Substitutions in a nanobody modelled against a Flavobacterium acyl carrier protein

A leucine on a loop of the target, an acyl carrier protein from Flavobacterium, offers a hydrophobic foothold amid largely acidic surroundings. The binder is a 116-residue nanobody. All structures and binding outcomes here are predictions, with no experiment behind them.

Target sequence: MNKQETIQELKAIVKPYILNQEAFDSLTEDTDFINDLKINSANLVDVILDIEEKYNILIDNESMERMINVKAAMAIIETKLAEKSSESPEK

Starting nanobody: EVQLVESGGGQVETGGSLRLSCQASGSTSDILRMAWFRQRPGKEREFVATIILSDGSTTYGSSVKGRFTISRDNAKSTVYLQMNSLKPEDTAVYYCYAFLRDDISWGQGTQVTVSS

Backbone model:
Amino acid sequence: MNKQETIQELKAIVKPYILNQEAFDSLTEDTDFINDLKINSANLVDVILDIEEKYNILIDNESMERMINVKAAMAIIETKLAEKSSESPEK
Amino acid sequence: EVQLVESGGGQVETGGSLRLSCQASGSTSDILRMAWFRQRPGKEREFVATIILSDGSTTYGSSVKGRFTISRDNAKSTVYLQMNSLKPEDTAVYYCYAFLRDDISWGQGTQVTVSS
Repeated sequence: MNKQETIQELKAIVKPYILNQEAFDSLTEDTDFINDLKINSANLVDVILDIEEKYNILIDNESMERMINVKAAMAIIETKLAEKSSESPEK
Repeated sequence: EVQLVESGGGQVETGGSLRLSCQASGSTSDILRMAWFRQRPGKEREFVATIILSDGSTTYGSSVKGRFTISRDNAKSTVYLQMNSLKPEDTAVYYCYAFLRDDISWGQGTQVTVSS
């Protein structure tokens, strides 16, 4: 998984929900969705569903609870993509 | 592919209850998650509730938690949204959403109007 590319993809996904433009403009792996970007906790679920759609993965509730920052999101995506790859892919 | 049809919308007084239904048809065994979203007048569409069909686990938006309940009937390929203690701010078009492994589907929406 290309780390820089994934960061840019996540940046685009969160953009409609952020309330802190400075934190968004300087987004890094350590950027916290709620505390730094000021995303409403209800909108964090919106972000997660958009990630599922973008990467064609299912993010279970346990993983949703762990998705606190960009680094956590990337790790969850990588794990779920690896699980998907161990199955027979559909066209 | 999956088609979604919402029903159960209507007008209700503040404090009242409604039950929305979303019936899926087509490749329903491929559905991994179903959800409800809503669009309030002049607002962007917002998340309401979701359920993972394999284990029944649920997640709710903070503005509806404790008042709304999402549930499923796998035999009928239907999910429900039980809306209790309704408030005027719950007035919106409610949309059903289905996530399949390689596709998504949206319903056409059903209007819920909560009068004071």

Numbering runs sequentially along each chain and follows no antibody scheme. The loop leucine is the target's Leu58, initially contacted by binder Leu32, Arg33 and Phe99. Each candidate alters the nanobody and is compared with the best design so far.

The first candidate has tyrosine in place of Thr58 in CDR2 and leucine in place of Phe99 in CDR3. Thr58 makes a backbone hydrogen bond to target Asn61, while Phe99 lies against target Glu52, Asn56, Ile57 and Leu58. Predicted affinity is higher, and both substitutions are carried forward. Tyr58 only grazes Asn61, and Leu99 keeps Glu52 and Leu58. Binder Thr59 now meets target Val45, and binder Leu100 and Arg101 gain backbone hydrogen bonds to target Asn56 and Lys84, respectively. The smaller leucine may let CDR3 settle closer, although neither substitution is tested alone.

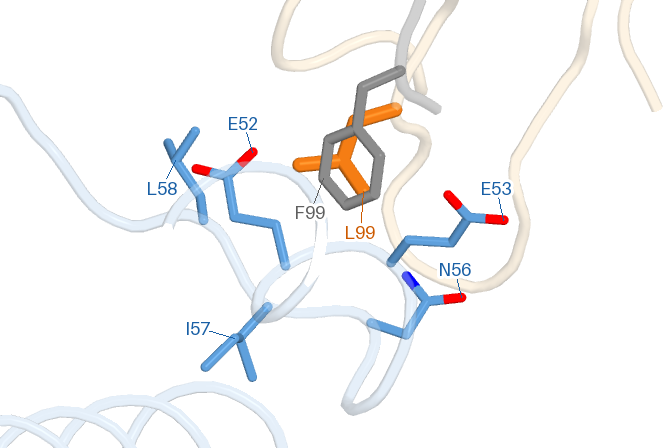
Leucine (orange) in place of Phe99 (gray), with target residues (blue) including Glu52, Ile57 and Leu58. In every panel, a dashed line is a polar contact in that particular model; only those that persist from model to model count as bonds in the text.

Next come arginine in place of Ser57 in CDR2 and phenylalanine in place of Tyr97 in CDR3. The old residues only brush target Asn61 and Glu53, respectively. The modelled hold loosens sharply, leaving no reliable pose. Such light contacts do not explain so large a loss.

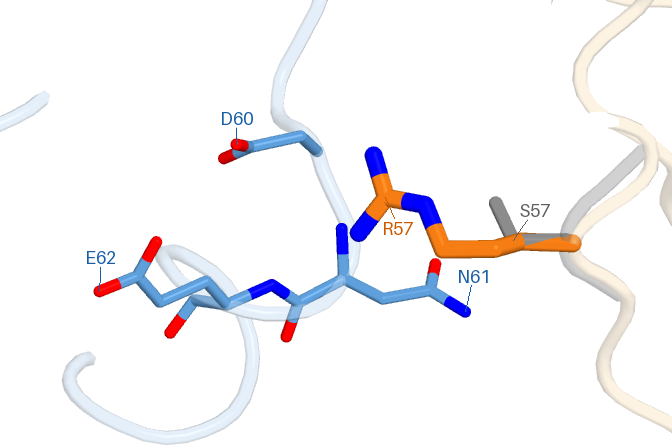
Arginine in place of Ser57, overlaid on the earlier pose near target Asp60, Asn61 and Glu62.

Another candidate has tyrosine in place of Leu32, glutamate in place of Arg101 and glutamine in place of Asp103. Leu32, in CDR1, rests on target Leu58. Both CDR3 residues make backbone hydrogen bonds to target Asn56, and Arg101 also to Lys84. Computationally, binding compares very unfavorably, and the pose is uncertain. Tyrosine may crowd Leu58, and glutamate may be repelled by target Glu87.

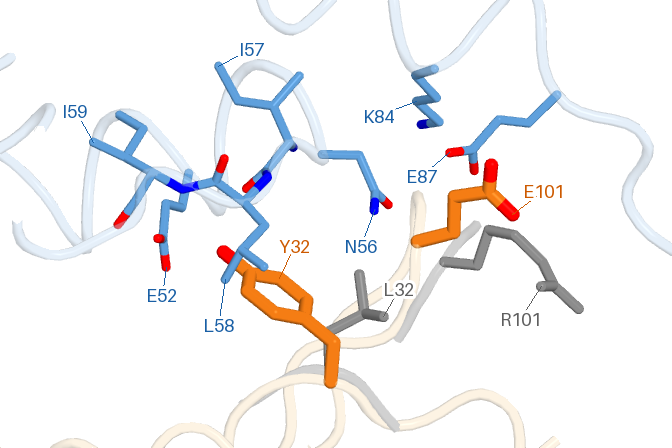
Tyrosine in place of Leu32 and glutamate in place of Arg101, overlaid on the earlier pose near target Leu58, Lys84 and Glu87.

Asparagine in place of Arg33 is paired with valine in place of Arg101, the residue bonded to target Asn56 and Lys84. Arg33, in CDR1, lies against target Leu49, Glu52 and Leu58, forms a salt bridge with Glu52 and hydrogen-bonds to the Ile59 backbone. This variant is predicted to bind far worse and is dropped. No dependable complex emerges, plausibly because short, neutral asparagine cannot replace arginine's reach and charge.

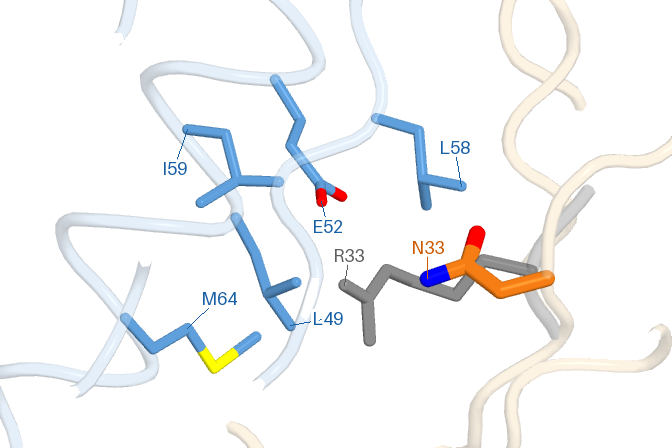
Asparagine in place of Arg33, overlaid on the earlier pose near target Leu49, Glu52 and Ile59.

Histidine in place of Arg33, the partner of target Glu52, comes with methionine in place of Leu100 and serine in place of Ile104. Leu100 bonds through the backbone to target Asn56, and Ile104 lies against target Glu53. The binder shows a large loss in predicted affinity and cannot be placed confidently. Histidine, shorter and mostly uncharged, probably forfeits the salt bridge, while serine offers less packing surface.

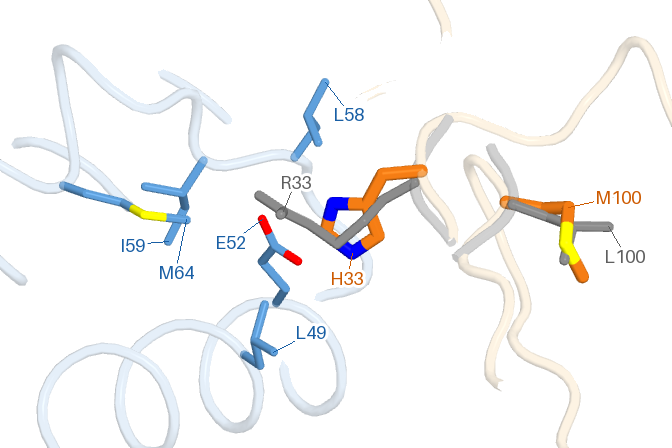
Histidine in place of Arg33 and methionine in place of Leu100, overlaid on the earlier pose near target Glu52 and Leu58.

The following candidate has isoleucine in place of Ser57, which skims target Asn61, and leucine in place of Arg101, which bonds to target Asn56 and Lys84. The computed effect on binding is strongly unfavorable, without a trustworthy pose. Backbone bonds need no particular side chain, so the old contacts leave the cause unclear.

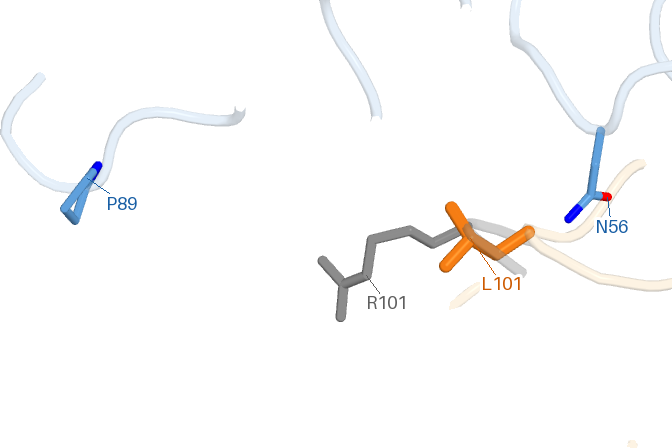
Leucine in place of Arg101, with target Asn56 and Pro89.

Three adjacent CDR3 positions change together, with tyrosine in place of Arg101, serine in place of Asp102 and glycine in place of Asp103. Arg101 has its backbone bonds to target Asn56 and Lys84, Asp102 grazes both, and Asp103 bonds to Asn56. Predicted affinity rises, and all three substitutions are carried forward. Tyr101 packs against target Ile57, Lys84 and Glu87 and hydrogen-bonds to Glu87, while Ser102 and Gly103 just reach Asn56. Backbone bonds from binder Phe47 to target Asp46 and from binder Leu100 to Asn56 disappear. The ring's packing and the removal of two negative charges near an acidic surface may outweigh those losses, but their shares cannot be separated.

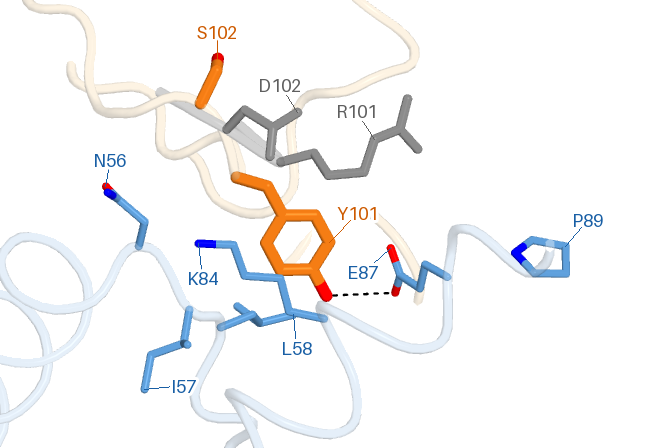
Tyrosine in place of Arg101 and serine in place of Asp102, with target Asn56, Ile57, Lys84 and Glu87.

On this new background, a candidate has asparagine in place of Arg33, leucine in place of Ser57 and leucine in place of Tyr101. The old residues respectively pair with target Glu52, brush Asn61 and bond to Glu87. With these substitutions the hold is expected to weaken greatly, and no pose is credible. Losing the partners of both target glutamates is a likely cause.

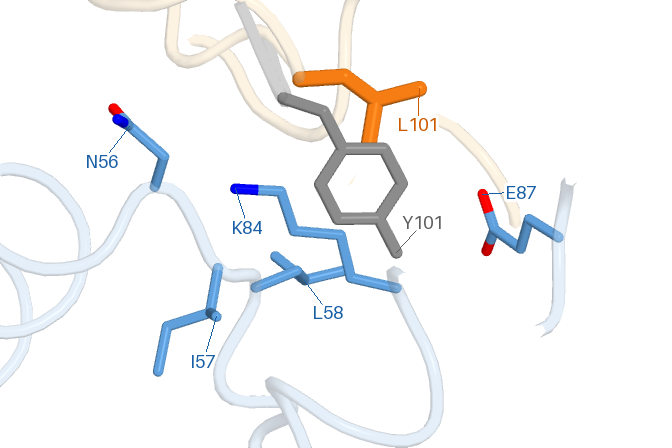
Leucine in place of Tyr101, overlaid on the earlier pose near target Ile57, Lys84 and Glu87.

Aspartate in place of Tyr58, which grazes target Asn61, accompanies phenylalanine in place of Ile104, which rests on target Glu53. Computed binding compares unfavorably with the best design so far. Both positions keep their contacts, and binder Phe47, Tyr101 and Gly103 even gain backbone hydrogen bonds to target Asp46, Lys84 and Asn56, respectively. The contacts therefore do not explain the decline, though added negative charge may suit this acidic target poorly.

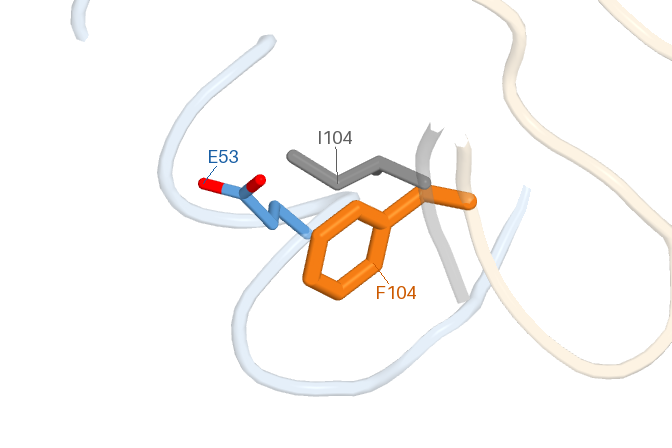
Phenylalanine in place of Ile104, with target Glu53.

A further candidate has valine in place of Tyr97, leucine in place of Tyr101 and threonine in place of Ile104. Tyr97 lightly touches target Leu49 and Glu53, Tyr101 engages Ile57, Lys84 and Glu87, and Ile104 meets Glu53. The variant is set aside, with much poorer predicted binding and an unresolved pose. Smaller side chains may thin the packing along CDR3, and leucine has no hydroxyl for Glu87.

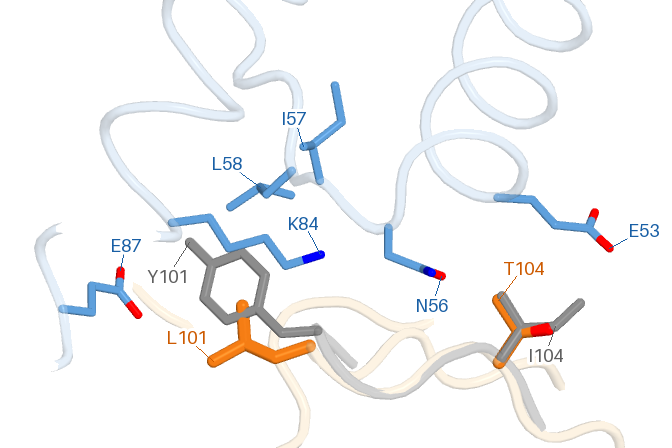
Leucine in place of Tyr101 and threonine in place of Ile104, overlaid on the earlier pose near target Glu53, Ile57 and Glu87.

Phenylalanine in place of Tyr97, at the fringe of target Leu49 and Glu53, is combined with aspartate in place of Ser102, which skims target Asn56. Modelled affinity falls steeply, and no convincing complex forms. Aspartate occupies position 102 in earlier designs that do find a pose, so suspicion falls on the missing Tyr97 hydroxyl, though this remains unproven.

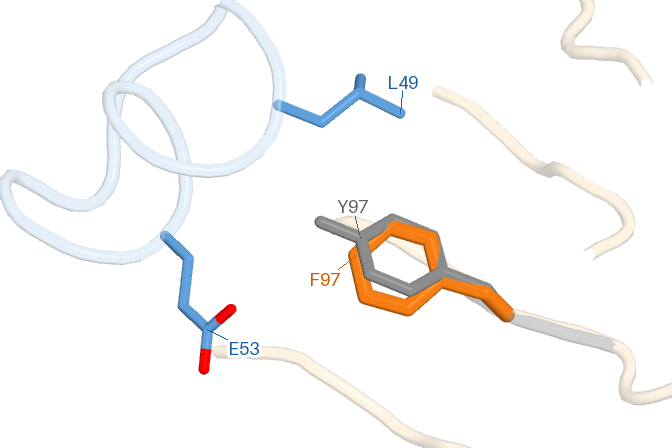
Phenylalanine in place of Tyr97, overlaid on the earlier pose near target Leu49 and Glu53.

Alanine in place of Ser57, beside target Asn61, comes with isoleucine in place of Tyr101, the partner of target Ile57, Lys84 and Glu87. The predicted effect on binding is unfavorable. Ala57 still grazes Asn61, and Ile101 and binder Gly103 make backbone hydrogen bonds to target Asn56, but the tyrosine's contacts are gone. Backbone bonds apparently do not make up for the ring and its hydroxyl.

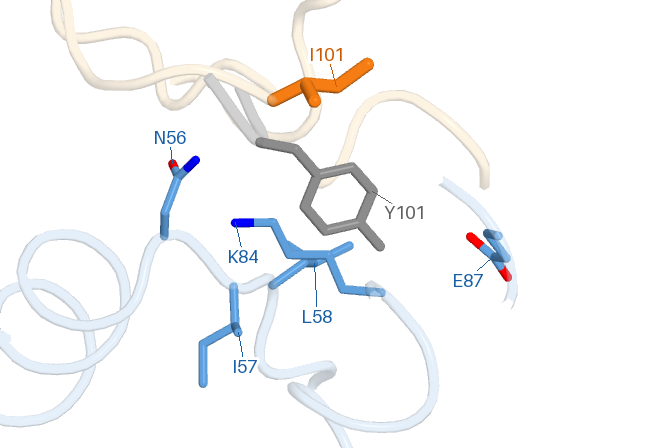
Isoleucine in place of Tyr101, with target Asn56, Ile57, Lys84 and Glu87.

The next candidate has phenylalanine in place of both Leu32 and Leu99. Each leucine contacts target Leu58, and Leu99 also meets Glu52. Predicted affinity is far lower, with no reliable pose. The starting design accommodates Phe99, so the trouble may be the ring at position 32 or two rings crowding Leu58.

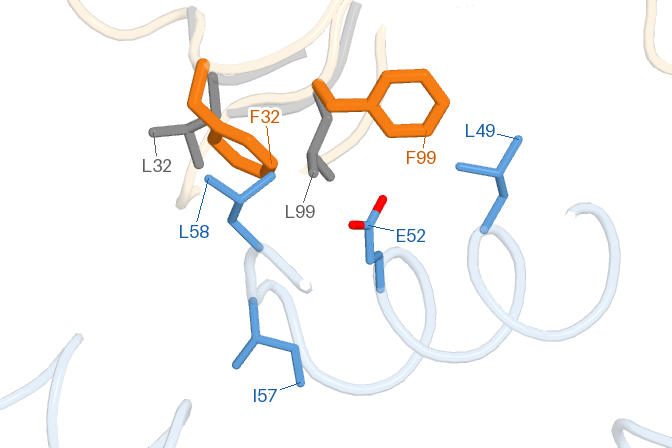
Phenylalanine in place of Leu32 and Leu99, overlaid on the earlier pose near target Glu52 and Leu58.

Isoleucine in place of Leu99, which covers target Glu52 and Leu58, is joined by asparagine in place of Gly103, which brushes target Asn56. The modelled grip slackens markedly and the placement becomes uncertain. Isoleucine branches nearer the backbone than leucine or phenylalanine and may fit poorly, though the loop could also miss glycine's flexibility.

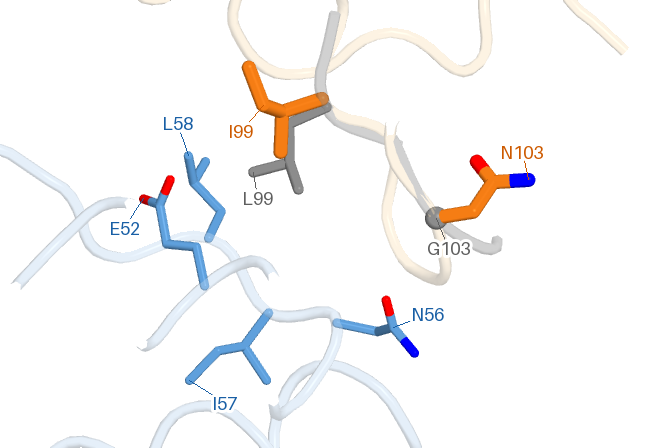
Isoleucine in place of Leu99, overlaid on the earlier pose near target Glu52 and Leu58.

Another candidate has tryptophan in place of Arg33, aspartate in place of Ser57 and valine in place of Leu99. Arg33 and Leu99 share target Glu52 and Leu58, while Ser57 skims Asn61. Computationally, it binds far less favorably and lacks a dependable pose. Tryptophan cannot form the salt bridge, valine may fall short of Leu58, and aspartate may be repelled by target Asp60 and Glu62.

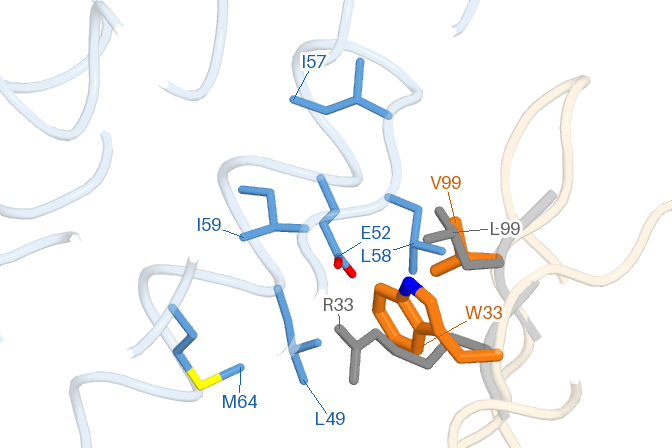
Tryptophan in place of Arg33 and valine in place of Leu99, overlaid on the earlier pose near target Leu49, Glu52 and Leu58.

Threonine in place of Tyr58, at the edge of target Asn61, accompanies glycine in place of both Leu99 and Tyr101, which together span target Glu52, Ile57, Leu58, Lys84 and Glu87. Predicted binding is much worse, no pose holds up, and the variant is dropped. Threonine merely restores the starting residue, so the likelier cause is that the glycines remove packing and leave CDR3 too mobile.

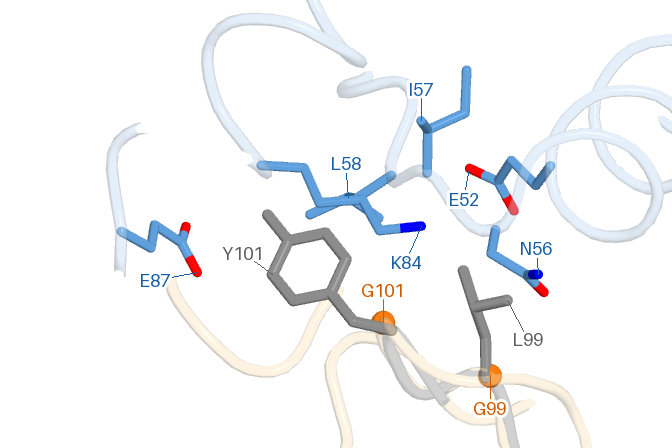
Glycine in place of Leu99 and Tyr101, overlaid on the earlier pose near target Glu52, Leu58 and Glu87.

Phenylalanine in place of Leu32 is also tried with tyrosine in place of Leu99, again exchanging the leucines that rest on target Leu58. The binder shows a large loss in expected affinity and has no credible placement. Crowding is plausible, since every candidate with a ring at position 32 fares similarly.

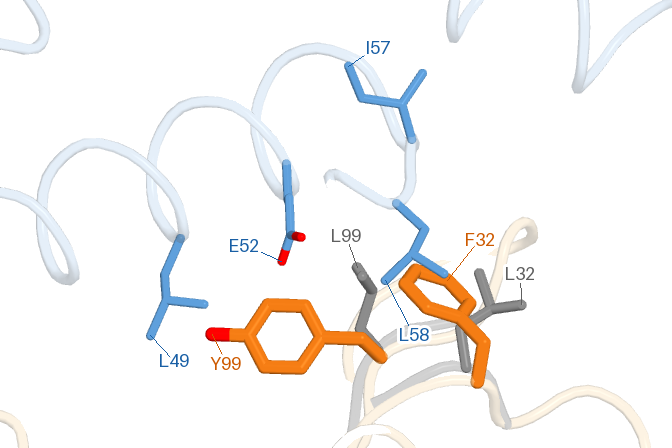
Phenylalanine in place of Leu32 and tyrosine in place of Leu99, overlaid on the earlier pose near target Glu52 and Leu58.

The best design overall carries Tyr58, Leu99, Tyr101, Ser102 and Gly103. It is predicted to bind better than the starting nanobody, and its interface is modelled with moderate confidence.

Final nanobody: EVQLVESGGGQVETGGSLRLSCQASGSTSDILRMAWFRQRPGKEREFVATIILSDGSYTYGSSVKGRFTISRDNAKSTVYLQMNSLKPEDTAVYYCYALLYSGISWGQGTQVTVSS

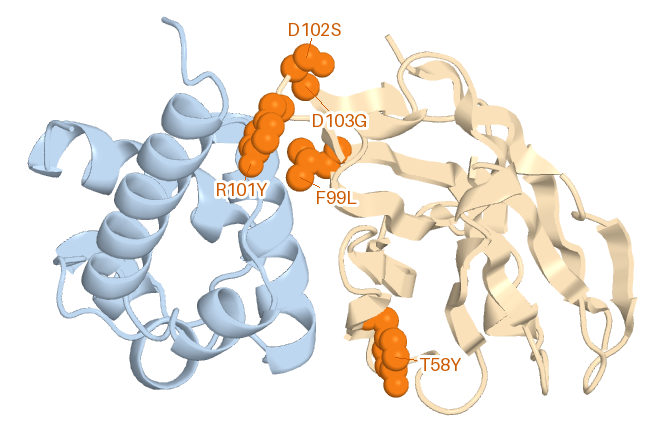
The final complex, with the target pale blue, the binder pale orange and side chains that differ from the start as orange spheres.

The predictions favor a binder that surrounds target Leu58 with aliphatic side chains, here Leu32, Leu99 and Ile52, and answers the nearby acidic groups. They favor arginine at binder position 33, to reach Glu52 and the Ile59 backbone, and tyrosine at 101, to pack against Ile57 and Lys84 and bond to Glu87. Binder Phe37, Phe47 and Thr59, never varied, cover the hydrophobic patch of target Val45 and Leu49, and binder Ile104 rests on Glu53. Small, neutral residues appear to suit positions 102 and 103.

The predictions disfavor replacing the binder's Arg33 or Tyr97, placing a ring at 32, enlarging Ser57, using glycine, valine or isoleucine at 99, putting an aliphatic residue at 101, and adding negative charge. Because every candidate combines substitutions, these preferences are inferred from recurring patterns, and none is established for a single position.